Nanobody mutations at the interface with zebrafish MYLIP-A

The target was MYLIP-A, an E3 ubiquitin-protein ligase from Danio rerio. Its site consisted of a β-strand and a neighbouring helical surface, and the binder was a 123-residue nanobody.

Target sequence: MLCHVTRPDAVVMEIEVDAKANGEDCLNKVCRKLGIIEVDYFGLQFSGSKGENLWLNLRNRISQQMDNLTPCRLRLRVKFFVEPHLILQEQTRHLFFMHVKEDLHRGHLRMCSEQAQELSALLAQAEFGDYNQNTAKYWYTELCGSEPNQTTINSIIAKHKALEGLSQASVEYQALQLVSSLEHYGVEWHWARDAEAQRLAIGVGPEGIAICRDDFSLVNRISYPIIQIATQSGKSVYLTVTKESSDSVVLLFKLISNRAASGLYRAITETHAFYRCDT

Starting nanobody: EVQLVESGGGVVQPGGSLRLSCAASGFYVSDNYLYWYRQAAGIERELIASITSGGSTNYVDSVKGRFTISRDNSENTMYLQMNSLRAEDTGLYYCTAEIQTYTFDEGSEYDYWGQGTLVTVSS

The two are predicted to dock like this:
């Protein structure tokens, strides 16, 4: 069967796998073609019939998980983020950088204007090289998705000039260091509703879960040590958490589909398992 | 706390009917994919009927037209109506739901089954 695998930089790879291949077979072929030995950070995503953004289960057959197989359309994404200094391969760091660049473009990264300007300069150096007065304003408009005001442009220019002579690999690493300091680094977002049908954004990260309103304002933060049990049941995910009084409380999250609820459950449990073993 | 309790099994003559119940607690039957399995002596459990959260049903060929899976959301209970029973329908009937649980201190996963209810079809 033919898979179209879109990289974080939007480049499409054509990967042929056996008709009975599991998700791991496809991911290994993708990583092999990219020269990636650090496979454990990555996964393959697809869209569900209700628009869900789902992780392909690596241990299960691809044909049993997807609605359309002609061609099988997948996205290579970073599944587990770690501190940049823990990444061994430059190519792995490049894919992390491209994932982060896409998240910035989509507005999924929250940062102050100073950090955003610094990141823009690093992106410009990485993609276009040293500052060039003839094309710089065009570069920053393209990176930001809209034309910045002149004060913002001047700040970016100053920061970009300070990066003169730095290699693409060096500034990509600096960009990852900057982004790794942000509050939501490595956080995977899921839409849900609470028991009263209020819309929530659930952030699953290395240290726990952020419960936010639909504008991403924080309601509560739950670290993994206070979670006793996670249960996925139909369209619902339940978390049993320990209160300060040592009593337990059960939190309910309802999602748009059984697949979405399973996705949140697996995000929580797999993230906990990954960082428990890595640390 | 998730629990599933089957009831309604018993002894019945060929051609007879039984209605099995599966009382659920700790989750909502309205939100779940629900399943009936049966286990005959010396055979592994087999899926025989399913119902999605949206109400779509599916049956194995051996029970199509004879068995009906349903649920009562107000009672939080699933049912299996079994008509035109045959000797080969004899076995232990289990209900389950598509429910997964993970314990953080052990890092262990498990699923949930009822204890089963025995159906005997004999002349």
């Amino acid at each position: 069967m033919l898979c179209h695998v879109t990289r974080p930089d939007a480049v499409v790879m054509e990967i042929e796998v056996d008709a009975k291949a599991n998700g791991e077979d496809c991911l290994n072929k993708v990583c092999r073609k990219l020269g990636i030995i650090e496979v454990d950070y990555f996964g393959l995503q697809f869209s569900g019939s209700k628009g869900e953004n789902l992780w392909l289960n690596l241990r299960n057959r691809i044909s049993q998980q997807m609605d359309n197989l002609t061609p099988c359309r997948l996205r290579l994404r970073v599944k587990f983020f770690v501190e940049p200094h823990l990444i061994l391969q430059e190519q792995t760091r490049h894919l992390f950088f491209m994932h982060v660049k896409e998240d910035l473009h989509r507005g999924h990264l929250r940062m102050c204007s100073e950090q955003a300007q610094e990141l823009s300069a690093l992106l410009a150096q990485a993609e276009f090289g040293d500052y060039n007065q003839n094309t710089a304003k065009y570069w920053y408009t393209e990176l930001c998705g809209s034309e910045p005001n002149q004060t913002t442009i001047n700040s970016i220019i100053a920061k970009h000039k300070a990066l003169e002579g730095l290699s693409q690999a060096s500034v990509e690493y600096q960009a990852l260091q900057l982004v790794s300091s942000l509050e939501h680094y490595g956080v995977e977002w899921h839409w849900a509703r609470d028991a009263e049908a209020q819309r929530l954004a659930i952030g699953v990260g290395p240290e726990g879960i952020a419960i936010c309103r639909d504008d991403f304002s924080l309601v509560n933060r739950i670290s993994y040590p206070i979670i006793q049990i996670a249960t996925q049941s139909g369209k619902s995910v339940y978390l049993t958490v320990t209160k300060e009084s040592s009593d337990s409380v059960v939190l309910l999250f309802k999602l748009i589909s059984n697949r979405a609820a399973s996705g949140l459950y697996r995000a929580i449990t797999e993230t906990h398992a990954f960082y428990r073993c890595d640390t | 706390e998730v629990q599933l309790v089957e009831s309604g099994g018993g002894v019945v003559q060929p051609g007879g009917s039984l209605r099995l119940s599966c009382a659920a607690s700790g989750f909502y039957v309205s939100d779940n994919y629900l399943y009936w399995y049966r286990q005959a002596a010396g055979i592994e459990r087999e899926l025989i009927a399913s119902i999605t959260s949206g109400g779509s049903t599916n049956y194995v060929d051996s029970v199509k037209g004879r068995f009906t899976i349903s649920r009562d959301n107000s009672e939080n209970t699933m049912y299996l109506q079994m008509n035109s029973l045959r000797a080969e329908d004899t076995g232990l009937y289990y209900c389950t739901a598509e429910i997964q649980t993970y314990t953080f201190d052990e890092g262990s996963e498990y699923d949930y089954w009822g204890q089963g209810t025995l159906v005997t079809v004999s002349s």

All structures and binding changes came from computed models of each complex, not from measurements. Residues are numbered sequentially along each chain, without an antibody numbering scheme.

In the starting model, CDR3 residues Gln100, Tyr102 and Phe104 paired their backbones with target strand residues Gln232, Ala230 and Gln228, while their side chains lay against the adjacent helix. Asn32 in CDR1 hydrogen-bonded to target Ser233 and Gly234, and Ser53 in CDR2 to target Asn258. Every mutation below was in the nanobody.

1. Tyr28Glu/Gln100Arg/Thr103Arg gave stronger predicted binding than the start and became the current lead. In CDR3, Arg103 packed against target Ile229, which threonine had only grazed. Arg100 kept glutamine's contacts with target Gln232 and Tyr265, despite bringing a positive charge near target Arg266. Position 28 in CDR1 lost a faint contact with target Tyr238. The added packing may have helped, but no mutation was tested alone.

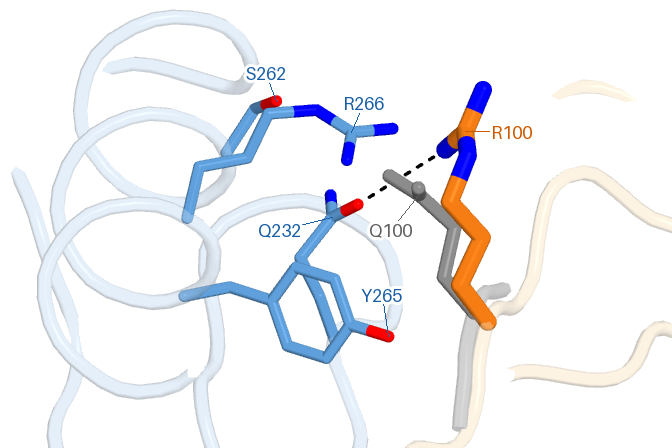
Gln100Arg beside target Gln232, Ser262, Tyr265 and Arg266, with the old side chain gray, the new one orange and target residues blue. Throughout, dashed lines are the polar contacts of just the one model drawn; some don't hold up in repeat predictions, and the text doesn't count them.

2. Arg103Met/Asp105Tyr was predicted to be neutral and was not kept. Methionine lay against target Ile229 as arginine had, suggesting that this contact needed no charge. Tyr105 lost the backbone hydrogen bond to target Arg276. Elsewhere, gains such as binder Tyr33 meeting target Arg259 may have offset the losses.

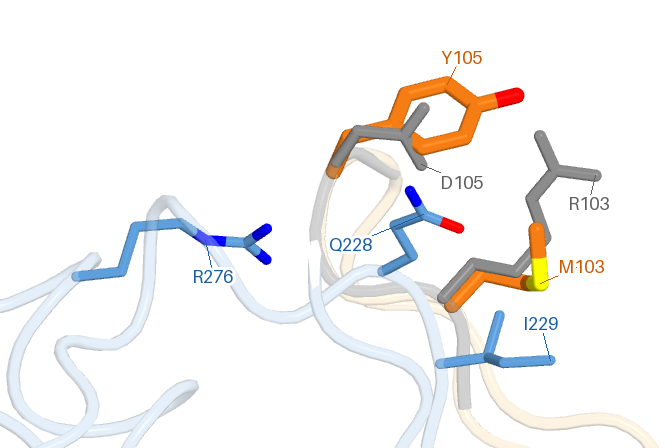
Arg103Met/Asp105Tyr with target Gln228, Ile229 and Arg276.

3. Tyr102Gln/Phe104Tyr made a far poorer predicted binder and was dropped. In the current lead, Tyr102 rested on target Tyr265, Thr269 and His272, while Phe104 sat among target residues including Tyr224, Ile227 and Ile268. The variant could not be placed reliably. Losing a ring at 102, adding a hydroxyl to the largely nonpolar surroundings of 104, or both, probably spoiled the fit.

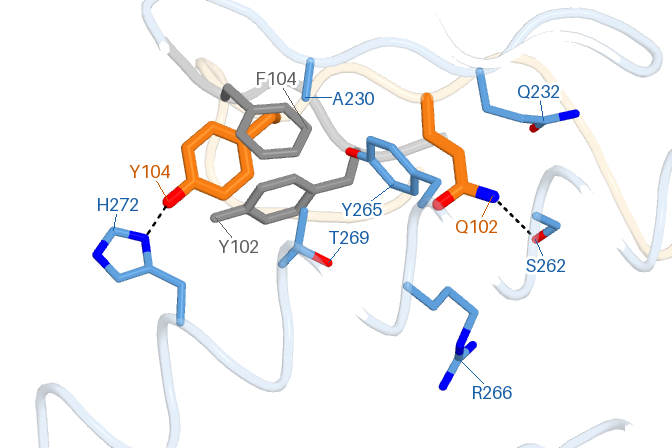
Tyr102Gln/Phe104Tyr, with the lead overlaid on the variant's pose, near target Ala230, Tyr265, Thr269 and His272.

4. Arg103Thr/Asp111Tyr left predicted binding about the same, so variant 1 remained the current lead. The smaller threonine also packed against target Ile229 here, and neither residue at CDR3 position 111 engaged the target consistently. Binder Arg100 gained a hydrogen bond to target Ser262 without evident benefit.

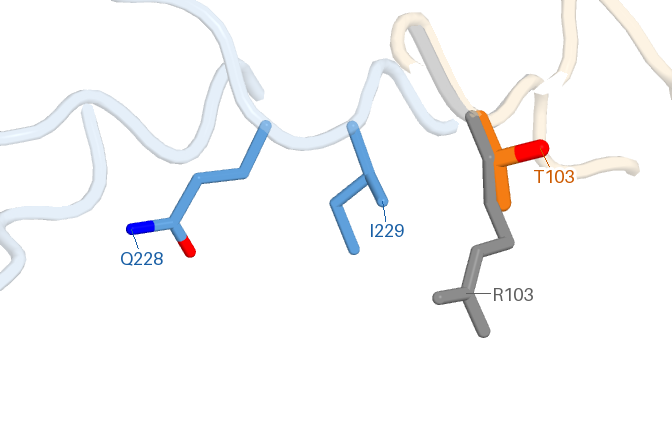
Arg103Thr beside target Gln228 and Ile229.

5. Glu98Tyr/Arg103Thr was predicted to boost binding and became the current lead. Tyr98 in CDR3 packed against target Gln232, which glutamate had only brushed, and Thr103 maintained the contact with target Ile229. Because Arg103Thr had also appeared in the neutral variant 4, the tyrosine was the likelier contributor, although it was not isolated.

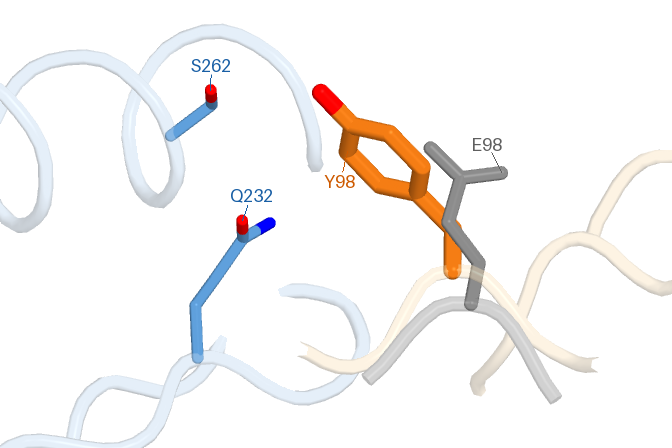
Glu98Tyr with target Gln232 and Ser262.

6. Glu28Thr/Thr52Tyr/Tyr98Leu weakened predicted binding and was discarded. Leucine scarcely reached target Gln232, while positions 28 and 52 made no lasting target contact before or after. Loss of the broad aromatic face at 98 was a plausible cause.

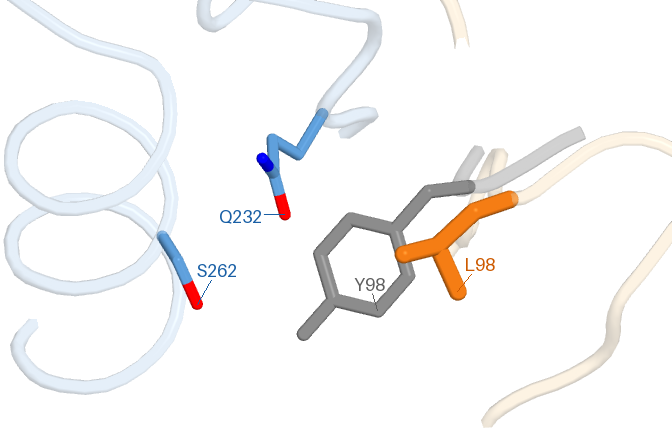
Tyr98Leu with target Gln232 and Ser262.

7. Glu28Thr/Ser30Asp/Tyr98Phe was predicted to be deleterious and was not kept. Phenylalanine preserved the ring yet made only marginal contact with target Gln232, so tyrosine's hydroxyl may have helped to position it. Neither CDR1 position engaged the target, though indirect effects remained possible.

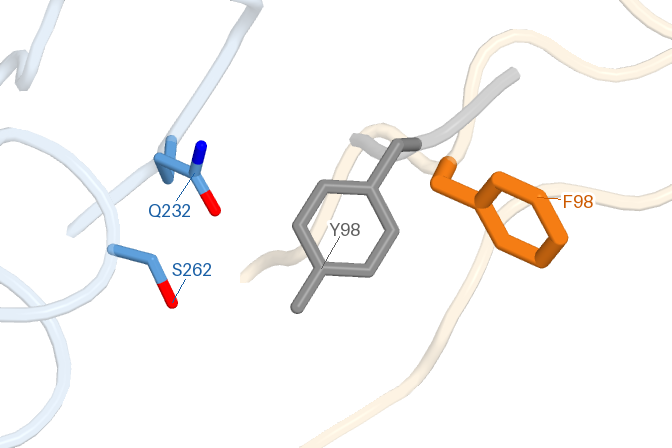
Tyr98Phe with target Gln232 and Ser262.

8. Tyr102Glu/Thr103Val/Phe104Gln/Glu106Phe was predicted to diminish binding greatly and was rejected. No dependable binding arrangement emerged. As in variant 3, both aromatics lying against target His272 had been replaced, and flexible polar side chains probably could not reproduce their packing. The mutations at 103 and 106 may also have contributed.

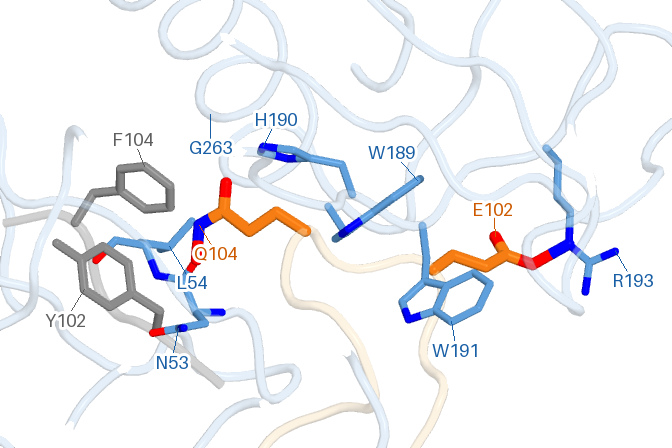
Tyr102Glu/Phe104Gln, with the lead overlaid on the variant's pose, near target Trp189, His190, Trp191 and Arg193.

9. With Glu28Thr/Tyr98Glu/Glu106Lys, predicted binding was essentially unchanged, and variant 5 stayed the current lead. Packing on target Gln232 faded, but Lys106 in CDR3 gained a backbone hydrogen bond to target Arg276, and binder Asp31 and Ser53 gained hydrogen bonds to target Asn258. These may have compensated for the missing tyrosine.

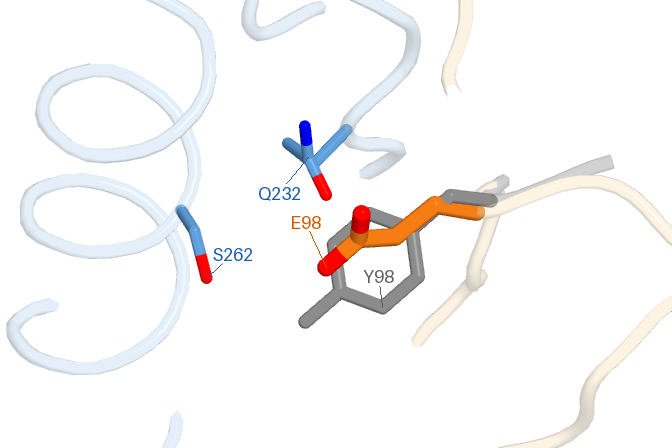
Tyr98Glu with target Gln232 and Ser262.

10. Glu28Thr/Ser53Glu/Tyr98Glu/Arg100Leu was a slightly better predicted binder and became the current lead. Leu100 gave up arginine's side-chain hydrogen bonds to target Gln232 and Ser262, but retained the backbone pairing and the packing against target Tyr265. An uncharged aliphatic group may have suited this spot, between that ring and the positive target Arg266. Glu98 and Glu53 only skimmed the target and Thr28 made no stable contact, leaving their shares uncertain.

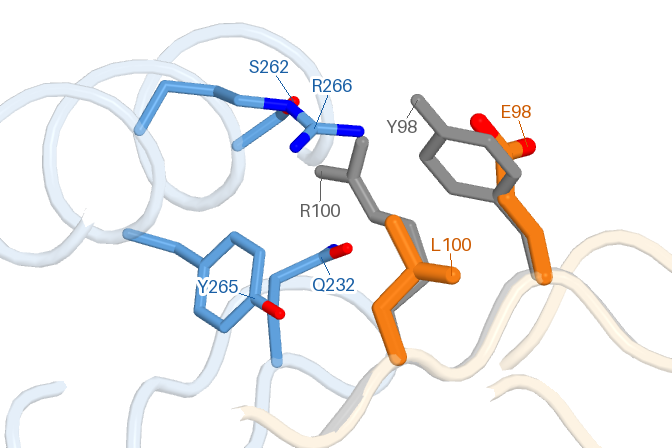
Tyr98Glu/Arg100Leu with target Gln232, Ser262, Tyr265 and Arg266.

11. Val29Phe/Glu53Ser/Leu100Glu gave much weaker predicted binding and was dropped. Glu100 kept leucine's contacts, but binder Asn32, Ile99 and Thr101 lost theirs with target Gly234, Ser233 and Ile229, respectively. A carboxylate may have been costly to bury against target Tyr265, even with Arg266 nearby. Alternatively, the bulkier Phe29, which like Ser53 lacked stable target contact, may have disturbed CDR1.

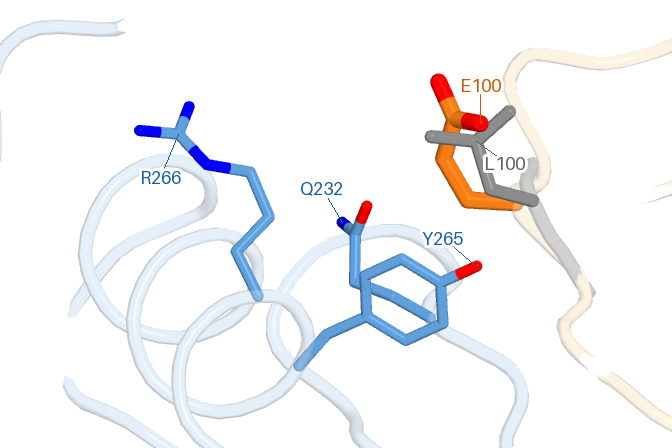
Leu100Glu with target Gln232, Tyr265 and Arg266.

12. Thr52Tyr/Glu53Ser/Leu100Trp was probably a poorer predicted binder and was not adopted. Trp100 still met target Gln232 and Tyr265, but the nanobody shifted, losing Thr103's packing on target Ile229 and Glu109's hydrogen bond to target Tyr265. The indole may have been too large, although the CDR2 mutations could have acted indirectly.

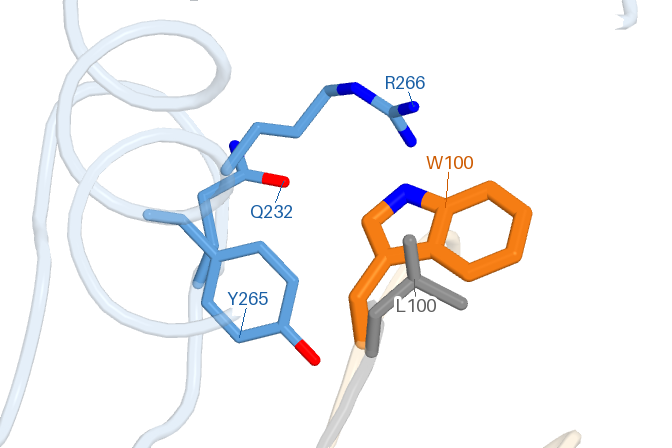
Leu100Trp with target Gln232, Tyr265 and Arg266.

13. Glu53Tyr/Leu100Val was predicted to be neutral, leaving the current lead in place. Valine preserved leucine's contacts, consistent with a modest aliphatic group being sufficient. Tyr53 packed against target Lys235 and hydrogen-bonded to target Asn258, perhaps balancing the lost salt bridge between binder Glu109 and target Arg266.

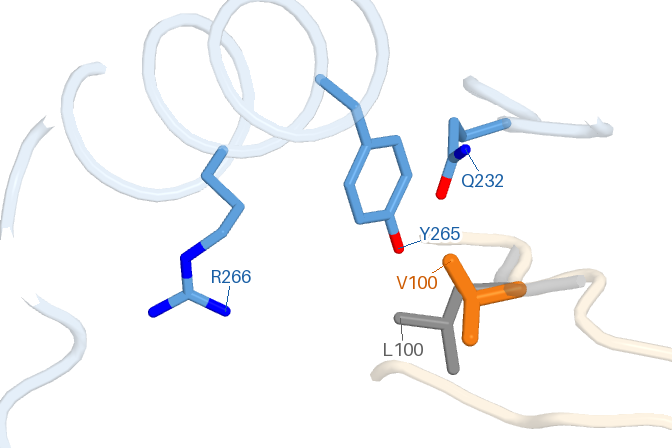
Leu100Val with target Gln232, Tyr265 and Arg266.

14. Glu53Tyr/Glu98Ser/Leu100Arg was predicted to diminish binding and was not kept. Arg100 regained its hydrogen bonds to target Gln232 and Ser262, Tyr53 lay against target Asn258, and position 98 stayed peripheral. These contacts did not explain the decline. Removing negative charges while restoring a positive one near target Arg266 may have been unfavorable.

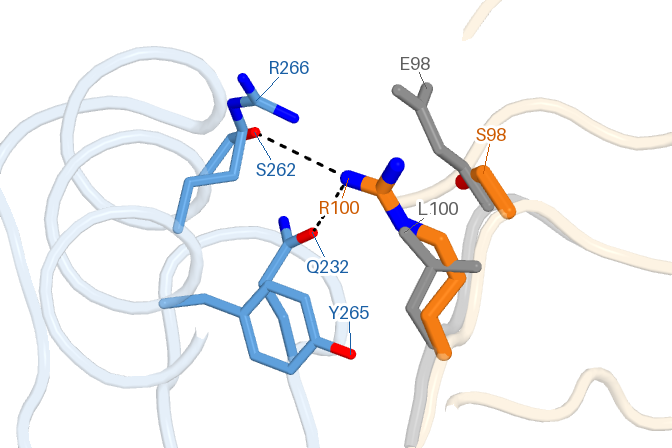
Glu98Ser/Leu100Arg with target Gln232, Ser262, Tyr265 and Arg266.

The best design overall was variant 10, which differed from the start by Tyr28Thr/Ser53Glu/Gln100Leu. Its predicted binding was far stronger than the start's, and its interface was modelled with moderate confidence.

Final nanobody: EVQLVESGGGVVQPGGSLRLSCAASGFTVSDNYLYWYRQAAGIERELIASITEGGSTNYVDSVKGRFTISRDNSENTMYLQMNSLRAEDTGLYYCTAEILTYTFDEGSEYDYWGQGTLVTVSS

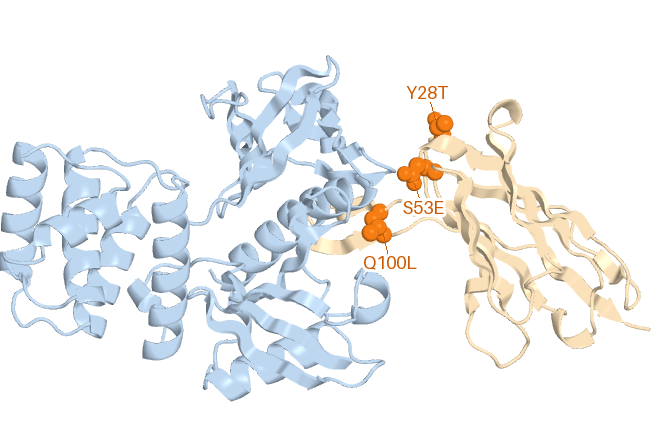
The final complex, with the target pale blue, the nanobody pale orange and the side chains of Tyr28Thr/Ser53Glu/Gln100Leu as orange spheres.

The predictions favored a CDR3 that paired its backbone with the target strand from Gln228 to Gln232, setting Tyr102 against the helix and Phe104 in the largely nonpolar patch beside it. At binder position 100 they leaned toward leucine or valine against target Tyr265, although arginine was workable. Position 103 accepted threonine, methionine or arginine against target Ile229, and tyrosine at 98 appeared useful in one background but was dispensable. Polar support came from binder Asn32 at target Ser233 and Gly234, binder Thr101 at target Thr231, and binder Glu109 at target Tyr265 and Arg266. The predictions argued most clearly against replacing Tyr102 and Phe104 together. Glutamate at 100, and more tentatively tryptophan, also looked best avoided, though each was tested only alongside other mutations.